Scientist: A glutamate sits in a loop just before a strand, with helices nearby, at this site on a bacterial (S)-2-haloacid dehalogenase.

The target is: MPQRVIVFDVNETLLDLGGLDQPFQEVFGDTQAKSQWFAQLLNLALTVTIVEDYRDFSALGRTALELVAARHGLRLAEGQIKRILEQMQHLSPHADARPSLERLQAAGFRLAALTNSIPVVAQAQLHNAGLAPFFEAILSVDETRRFKPAPEPYRMAAQRLQVNTSDLRMVAVHDWDVIGAMAAGCQGAFVARGGIAFNALAPQPDVFETTLEAIAETIVRVDG

The starting nanobody is: QVQLQESGGGLVQAGGSLRLTCALSERTSDDFSLGWFRQPPGKEREFVASLFWGLGFSHYTDSVKGRFTISRDNAENTLYLQMNSLKTEDTAVYYCAASKYNIVKSARVFDYWGQGTQVTVSS

Folding the sequences together gives this model.
Amino acid sequence: MPQRVIVFDVNETLLDLGGLDQPFQEVFGDTQAKSQWFAQLLNLALTVTIVEDYRDFSALGRTALELVAARHGLRLAEGQIKRILEQMQHLSPHADARPSLERLQAAGFRLAALTNSIPVVAQAQLHNAGLAPFFEAILSVDETRRFKPAPEPYRMAAQRLQVNTSDLRMVAVHDWDVIGAMAAGCQGAFVARGGIAFNALAPQPDVFETTLEAIAETIVRVDG
Amino acid sequence: QVQLQESGGGLVQAGGSLRLTCALSERTSDDFSLGWFRQPPGKEREFVASLFWGLGFSHYTDSVKGRFTISRDNAENTLYLQMNSLKTEDTAVYYCAASKYNIVKSARVFDYWGQGTQVTVSS
Repeated sequence: MPQRVIVFDVNETLLDLGGLDQPFQEVFGDTQAKSQWFAQLLNLALTVTIVEDYRDFSALGRTALELVAARHGLRLAEGQIKRILEQMQHLSPHADARPSLERLQAAGFRLAALTNSIPVVAQAQLHNAGLAPFFEAILSVDETRRFKPAPEPYRMAAQRLQVNTSDLRMVAVHDWDVIGAMAAGCQGAFVARGGIAFNALAPQPDVFETTLEAIAETIVRVDG
Repeated sequence: QVQLQESGGGLVQAGGSLRLTCALSERTSDDFSLGWFRQPPGKEREFVASLFWGLGFSHYTDSVKGRFTISRDNAENTLYLQMNSLKTEDTAVYYCAASKYNIVKSARVFDYWGQGTQVTVSS
């Protein structure tokens, strides 16, 4: 029996946010607004976690769009906001997502997802991407009212999966997610897509590859 | 506290059909996952099918895909399992289960269980 339960981040890790490029080009005239929006969204999530004034990820996503629009000298119509937020539910998986999940499943690993998104969005995202059947659980931070990288989401995941935090391996393209998971007692796996760097000041995960498929191969070797 | 009551089990010839019903004691929130599990004689309990209540998305174990259909009735607060083209291998005690968390298929993470209903498929 494999040693660890493998827990996946969803946005950017499994699902390609490139599907938002066209709506952002149409609304903002600038696809860099997408990166600004997602960074603003994550900043709001950290802020509400620190000040203990929780709002769910969908509410913060709308607010982040309004903040980024203001920086661009724009005021978004309701239909424009809805179009962008609804596209979040229909993102394509990265090409390596399914083969990697298949490899881990074939090796006997338990698989789960842990996302900042609210439950209904997470279900829609993974269902529409064809990935939901791989996961025994699709877990949302929403029940903890704290966002990653706070420890509560990772502790909740261990509890729901009926294991210790040391039995979880968190897989993410976001170094702060891997850092948060490791600080909560999990093992980490960093997916350095496109050669992105990991925070050099933080403890380094023992699984570190440039693609999900290489991550899956290494996990089978290390945790199998 | 959610209580689950299964019904509809019985004896049926191979190739026949049965419809299992699971009545829930309280209205289910949109975030609940519901499922059917079965325990064949002398074996461990195994996953059959699940449904995410809010969106109606369903999942099936491979051996029942195309033969069994999980569904729900919001007005009656009821979960169903329609079992067609039954095989002797489908003989088991069938359990309804619920979780307030977003669960797809693992028995170990379901919180609430019914008492079970026997399905026996004769050759």

Colleague: Everything I say about binding comes from evaluating predicted structures, so poses and outcomes alike are computed, not measured. Numbering runs sequentially along each chain, without an antibody scheme. Edited positions are the binder's, and the residues they touch are the target's. The template is the best design so far.

Scientist: Take D to L at position 31, F to R at 57, Y to H at 101 and S to F at 106. D31 touches P119, F57 meets H127, Y101 lies against E143 and R160, and S106 against E136. Would this variant be preferred over the starting template?

Colleague: No, the template is predicted to bind better. The variant has no reliable pose, so contacts cannot say which edit hurts.

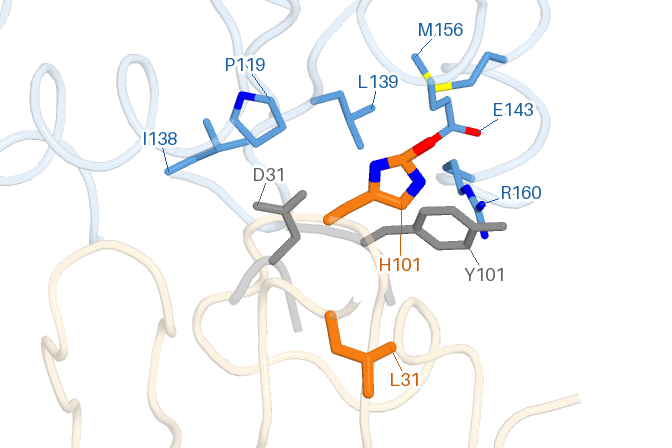
Y to H at position 101 and D to L at 31, old side chains gray and new orange, with target residues including P119, E143 and R160 in blue. Here and below, any dashes link polar atoms that lie close in one sampled model; the description keeps to bonds found in a majority of the models.

Scientist: Consider F to R at position 52, Y to L at 101, S to K at 106 and R to G at 108. F52 touches Q123, Y101 meets E143 and R160, and S106 meets E136. R108 salt-bridges E136, hydrogen-bonds through its backbone to Q162 and lies against the like-charged R110. Does this variant outperform the template?

Colleague: No, it is predicted to underperform. No dependable pose emerges, leaving the cause open.

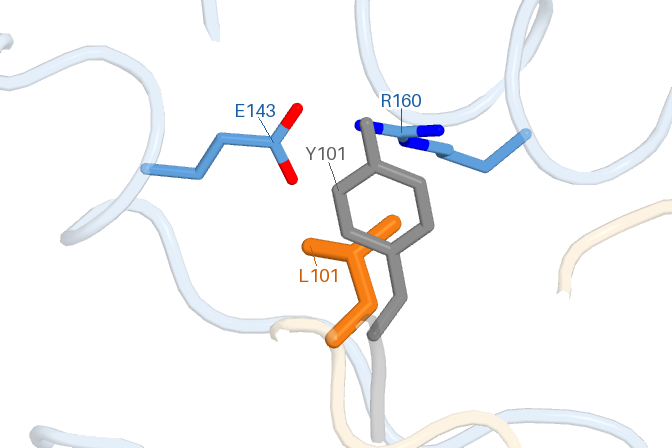
Y to L at position 101, with target E143 and R160.

Scientist: What about F to Y at position 57, V to I at 104 and V to L at 109? F57 rests on H127, V104 only grazes A132 and F135 through A137, and V109 brushes E136 and R160. Is this expected to enhance or reduce affinity?

Colleague: It is expected to enhance it greatly, and this variant becomes the template. Y57 spans Q123, A124 and H127 along a helix. I104 nestles against A132, F135 and I138, with a backbone hydrogen bond to E136, while L109 reaches E136, L161 and Q162. Slightly larger side chains probably fill loosely packed spaces, though no edit can take sole credit.

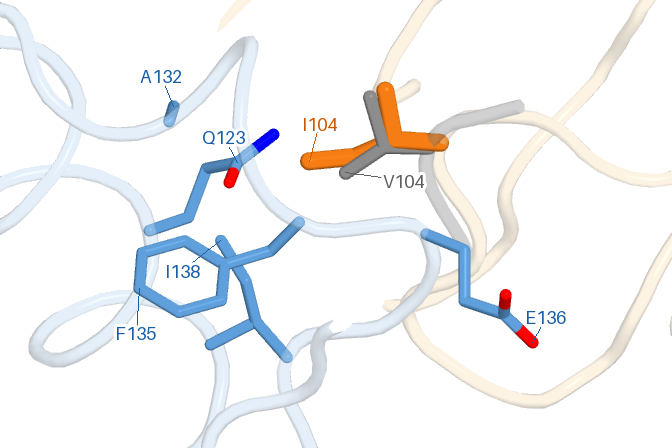
V to I at position 104, with target A132, F135, E136 and I138.

Scientist: Take Y to F at position 57 and I to Y at 104. Y57 covers Q123, A124 and H127, and I104 sits against A132, F135 and I138. Is this variant a stronger binder than the template?

Colleague: No, it is predicted to be far weaker, with no trustworthy pose. Tyrosine may suit that nonpolar patch less well than isoleucine, but position 57 also loses its hydroxyl.

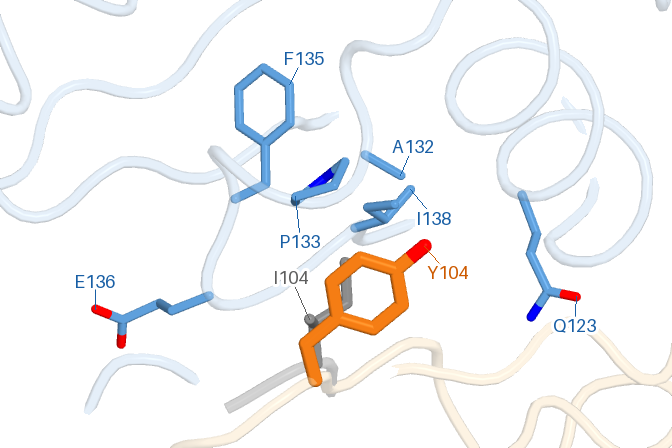
I to Y at position 104, with target A132, F135 and I138.

Scientist: F52 touches V120 and Q123, and S106 touches E136. Can you tell me how binding shifts, if at all, with F to L at position 52 and S to G at 106?

Colleague: Predicted binding shifts sharply downward. L52 keeps only Q123, and G106 makes no lasting contact. Binder D31, H59 and N102 also lose their packing against P119, A132 and I138, respectively. That suggests a general loosening, which I cannot assign to either edit.

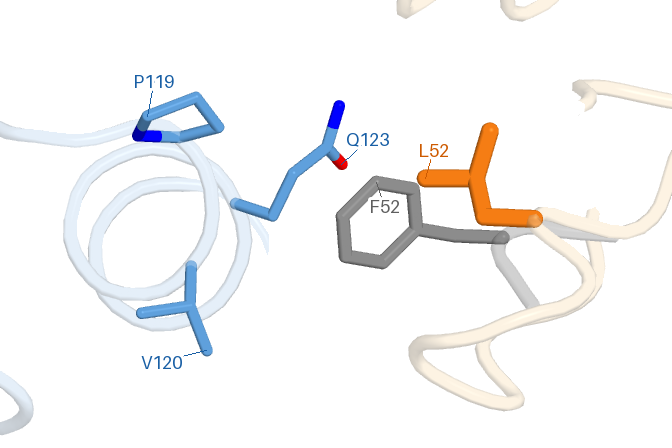
F to L at position 52, with target P119, V120 and Q123.

Scientist: Consider F to W at position 52 and I to Y at 104. F52 lies on V120 and Q123, and I104 on A132, F135 and I138. Would this variant be preferred over the template?

Colleague: No, the template is predicted to bind far better. W52 touches Q123 and I138. Y104 keeps the backbone bond to E136 but now rests against P133 and E136. The ring seems to fit poorly where isoleucine sits, although tryptophan may contribute to the loss.

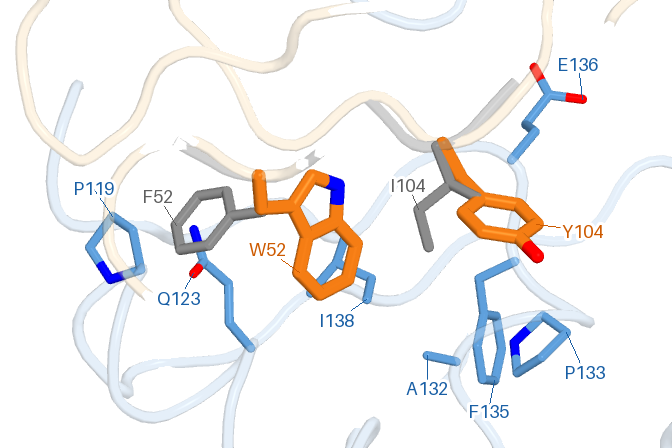
I to Y at position 104 and F to W at 52, with target Q123, P133, E136 and I138.

Scientist: What about F to Y at position 52 and L to K at 109? F52 meets V120 and Q123, while L109 meets E136, L161 and Q162. Does this variant outperform the template?

Colleague: No, it is computed to underperform badly, and its pose is uncertain. A charge against target L161 could be costly, but no contacts confirm that.

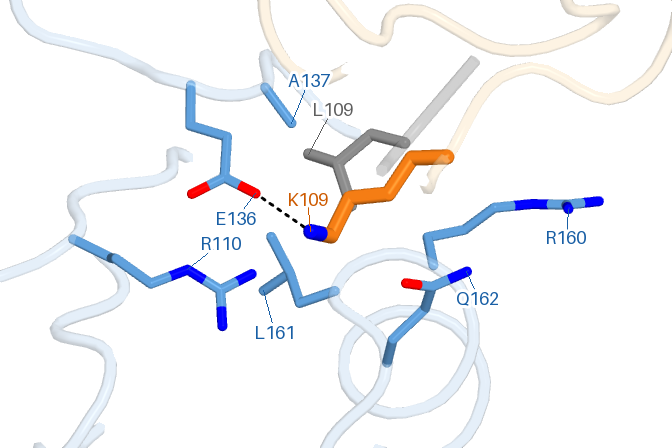
L to K at position 109, with target E136, L161 and Q162.

Scientist: Take F to M at position 52, I to K at 104, R to S at 108 and L to G at 109. F52 touches V120 and Q123, I104 the patch around I138, R108 both R110 and Q162, and L109 the surface around L161. Is this expected to enhance or reduce affinity?

Colleague: It is expected to reduce it greatly. Without a reliable pose, I can only suspect that trading hydrophobic side chains for a charge and a glycine removes useful packing.

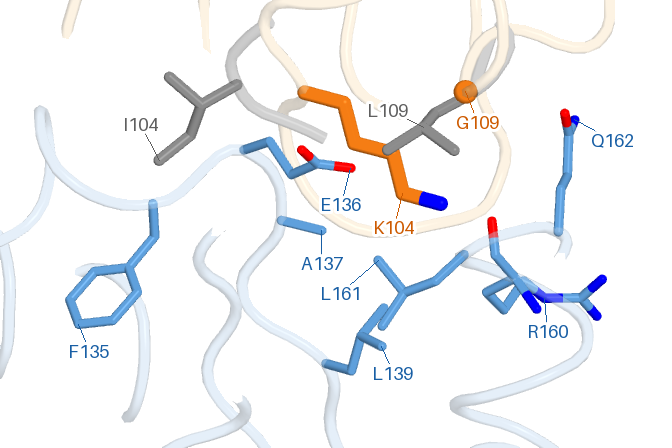
I to K at position 104 and L to G at 109, laid onto the template's pose, with target F135, E136 and L161.

Scientist: Consider Y to R at position 101, N to F at 102, I to H at 104 and L to H at 109. Y101 touches E143 and hydrogen-bonds to R160, N102 pairs backbones with I138, and I104 and L109 cover the I138 and L161 patches. Is this variant a stronger binder?

Colleague: No, it is modelled as far weaker, with no convincing placement. Polar histidines may be poor substitutes for aliphatic side chains, and R101 might repel target R160.

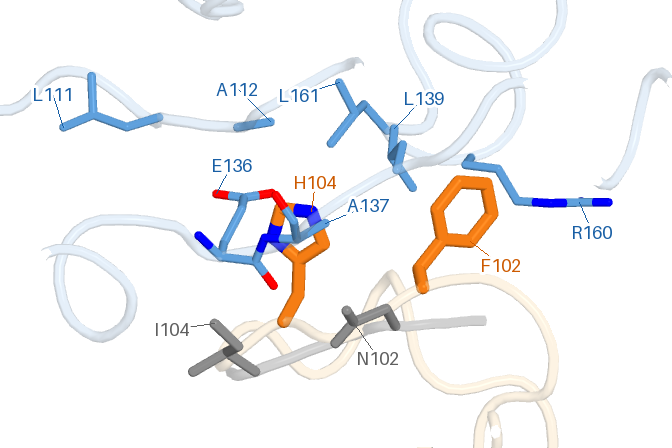
I to H at position 104 and N to F at 102, laid onto the template's pose, with target E136, A137 and L139.

Scientist: Y57 spans Q123, A124 and H127, Y101 meets E143 and R160, and L109 meets E136, L161 and Q162. How does binding shift, if at all, with Y to I at position 57, Y to F at 101 and L to F at 109?

Colleague: It shifts far downward in the prediction. I57 retains only H127, and F101 keeps its packing but loses the hydrogen bond to R160. F109 adds contact with R160, so touching more at one position is no guarantee. Thinner coverage of the helix is one plausible cause.

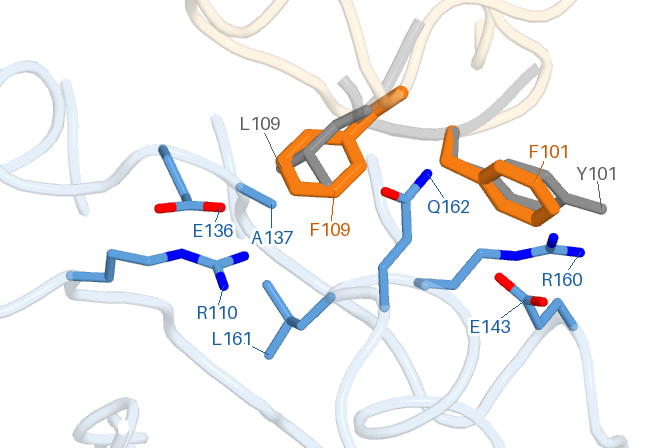
L to F at position 109 and Y to F at 101, with target E136, E143, R160 and L161.

Scientist: What about Y to F at position 57 and N to F at 102? Y57 lies along Q123, A124 and H127, and N102 touches I138 and bonds to its backbone. Would this variant be preferred over the template?

Colleague: No, predicted binding strongly favors the template. Both positions keep their contacts, and F102 adds Q123. However, binder D31, F52 and L55 lose P119, V120 and A124, respectively. Perhaps the new ring crowds F52, which also touches Q123, but the missing hydroxyl at 57 could matter too.

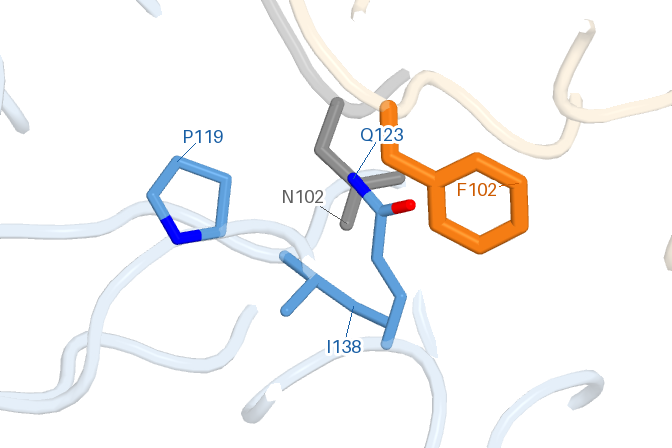
N to F at position 102, with target P119, Q123 and I138.

Scientist: Take D to T at position 31, F to L at 52, Y to V at 101 and N to W at 102. D31 touches P119, F52 meets V120 and Q123, Y101 meets E143 and R160, and N102 pairs with I138. Does this variant outperform the template?

Colleague: No, it is predicted to fall far short. T31 has no stable contact, L52 keeps only Q123, and V101 only R160. W102 touches Q123 but gives up I138, backbone bond included. Losing that hold on the strand may be part of the cost.

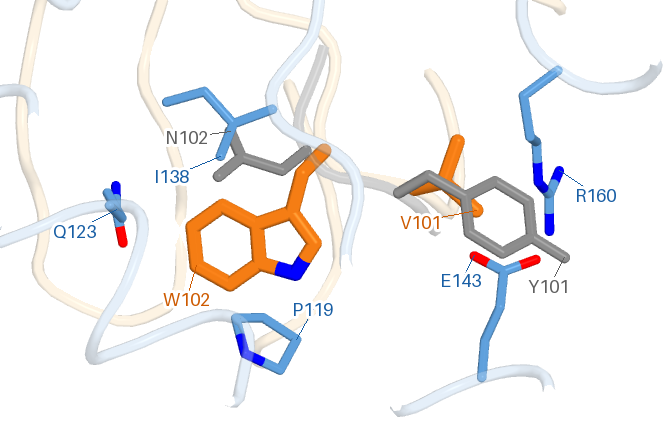
N to W at position 102 and Y to V at 101, with target Q123, I138 and R160.

Scientist: Consider F to Y at position 32, I to V at 104 and S to G at 106. F32 has no persistent contact, I104 covers A132, F135 and I138, and S106 touches E136. Is this expected to enhance or reduce affinity?

Colleague: It is expected to do neither, so the template stays. Y32 and G106 hold no lasting contacts, while V104 touches E136 and I138 and keeps the backbone bond. Packing on target P119, V120 and A124 is lost, but binder F52 gains I138, and N102 gains Q123 and a hydrogen bond to the P119 backbone. These changes may cancel out.

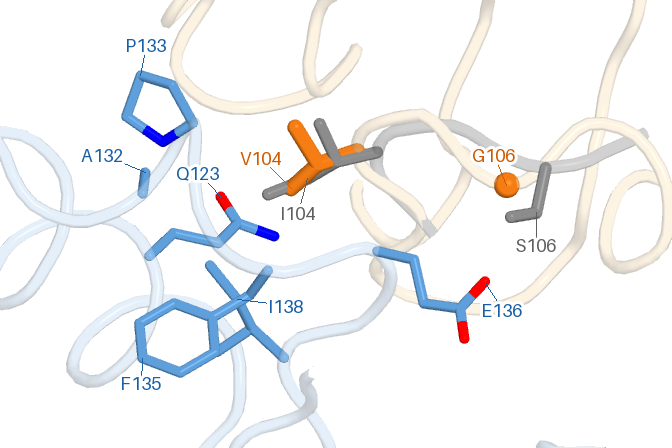
I to V at position 104 and S to G at 106, with target A132, E136 and I138.

Scientist: What about K to E at position 100 and Y to V at 101? K100 has no regular partner, while Y101 lies against E143 and R160 and hydrogen-bonds to the latter. Is this variant a stronger binder?

Colleague: Yes, it is predicted to be stronger and becomes the template. E100 just brushes R160, and V101 rests against it. Binder D111 gains a salt bridge to R160 and I103 reaches A137, though D31 approaches the like-charged D142. Reversing the charge and removing the ring probably give that arginine more acidic surroundings.

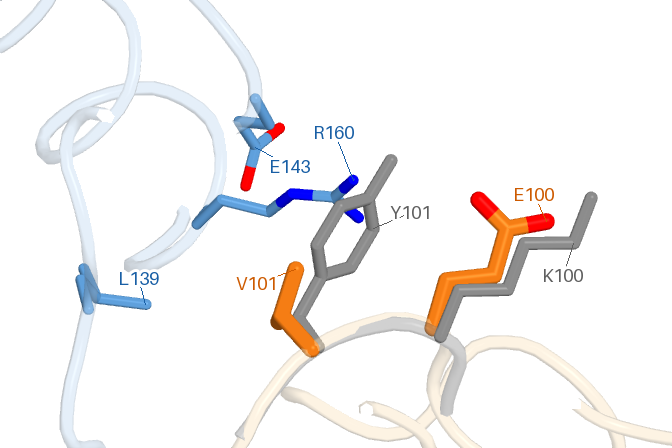
Y to V at position 101 and K to E at 100, with target L139, E143 and R160.

Scientist: Take F to S at position 52, N to Y at 102, I to L at 104 and D to E at 111. F52 now touches P119, V120 and Q123, N102 bonds to Q123 and the I138 backbone, I104 covers A132 and I138, and D111 pairs with R160. How does binding shift, if at all?

Colleague: Predicted binding shifts upward, and these edits are kept. S52 only skims Q123, and binder L55 loses A124. Y102, however, lies against Q123, H127 and I138 and hydrogen-bonds to H127, while L104 covers A132, E136, A137 and I138. Both keep their backbone bonds, and E111 keeps the salt bridge. The small serine may make room for a ring at 102, and tyrosine offers a hydroxyl that phenylalanine and tryptophan lack.

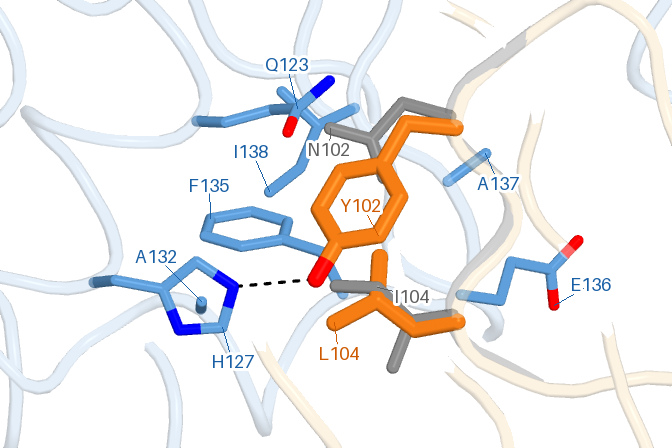
I to L at position 104 and N to Y at 102, with target Q123, H127, E136 and I138.

Scientist: Which design comes out best overall?

Colleague: That variant does, with a confidently modelled interface and far better predicted binding than the start. It carries S52, Y57, E100, V101, Y102, L104, L109 and E111.

Its sequence is: QVQLQESGGGLVQAGGSLRLTCALSERTSDDFSLGWFRQPPGKEREFVASLSWGLGYSHYTDSVKGRFTISRDNAENTLYLQMNSLKTEDTAVYYCAASEVYILKSARLFEYWGQGTQVTVSS

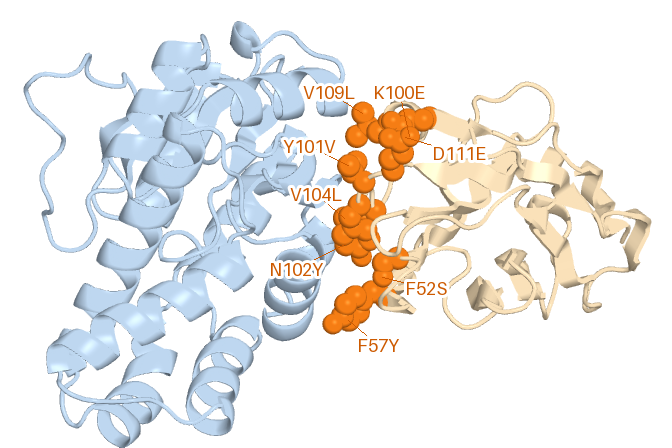
The whole final complex, target pale blue and binder pale orange, with side chains that differ from the start as orange spheres.

Scientist: So what does this target want from a binder?

Colleague: The predictions favor a CDR3 loop whose backbone bonds to target I138 and E136 through positions 102 and 104. They favor aliphatic side chains at 104, against A132 and I138, and at 109, against L161. Tyrosines at 57 and 102 suit the helix bearing Q123 and H127, while acids at 100 and 111, with valine at 101, suit target R160.

Every variant combines edits, so each preference is an inference. With that caution, the predictions argue against aromatic or positively charged side chains at 104 and 109, against phenylalanine or tryptophan at 102 while 52 stays bulky, and against giving up the backbone pairing with the target's strand.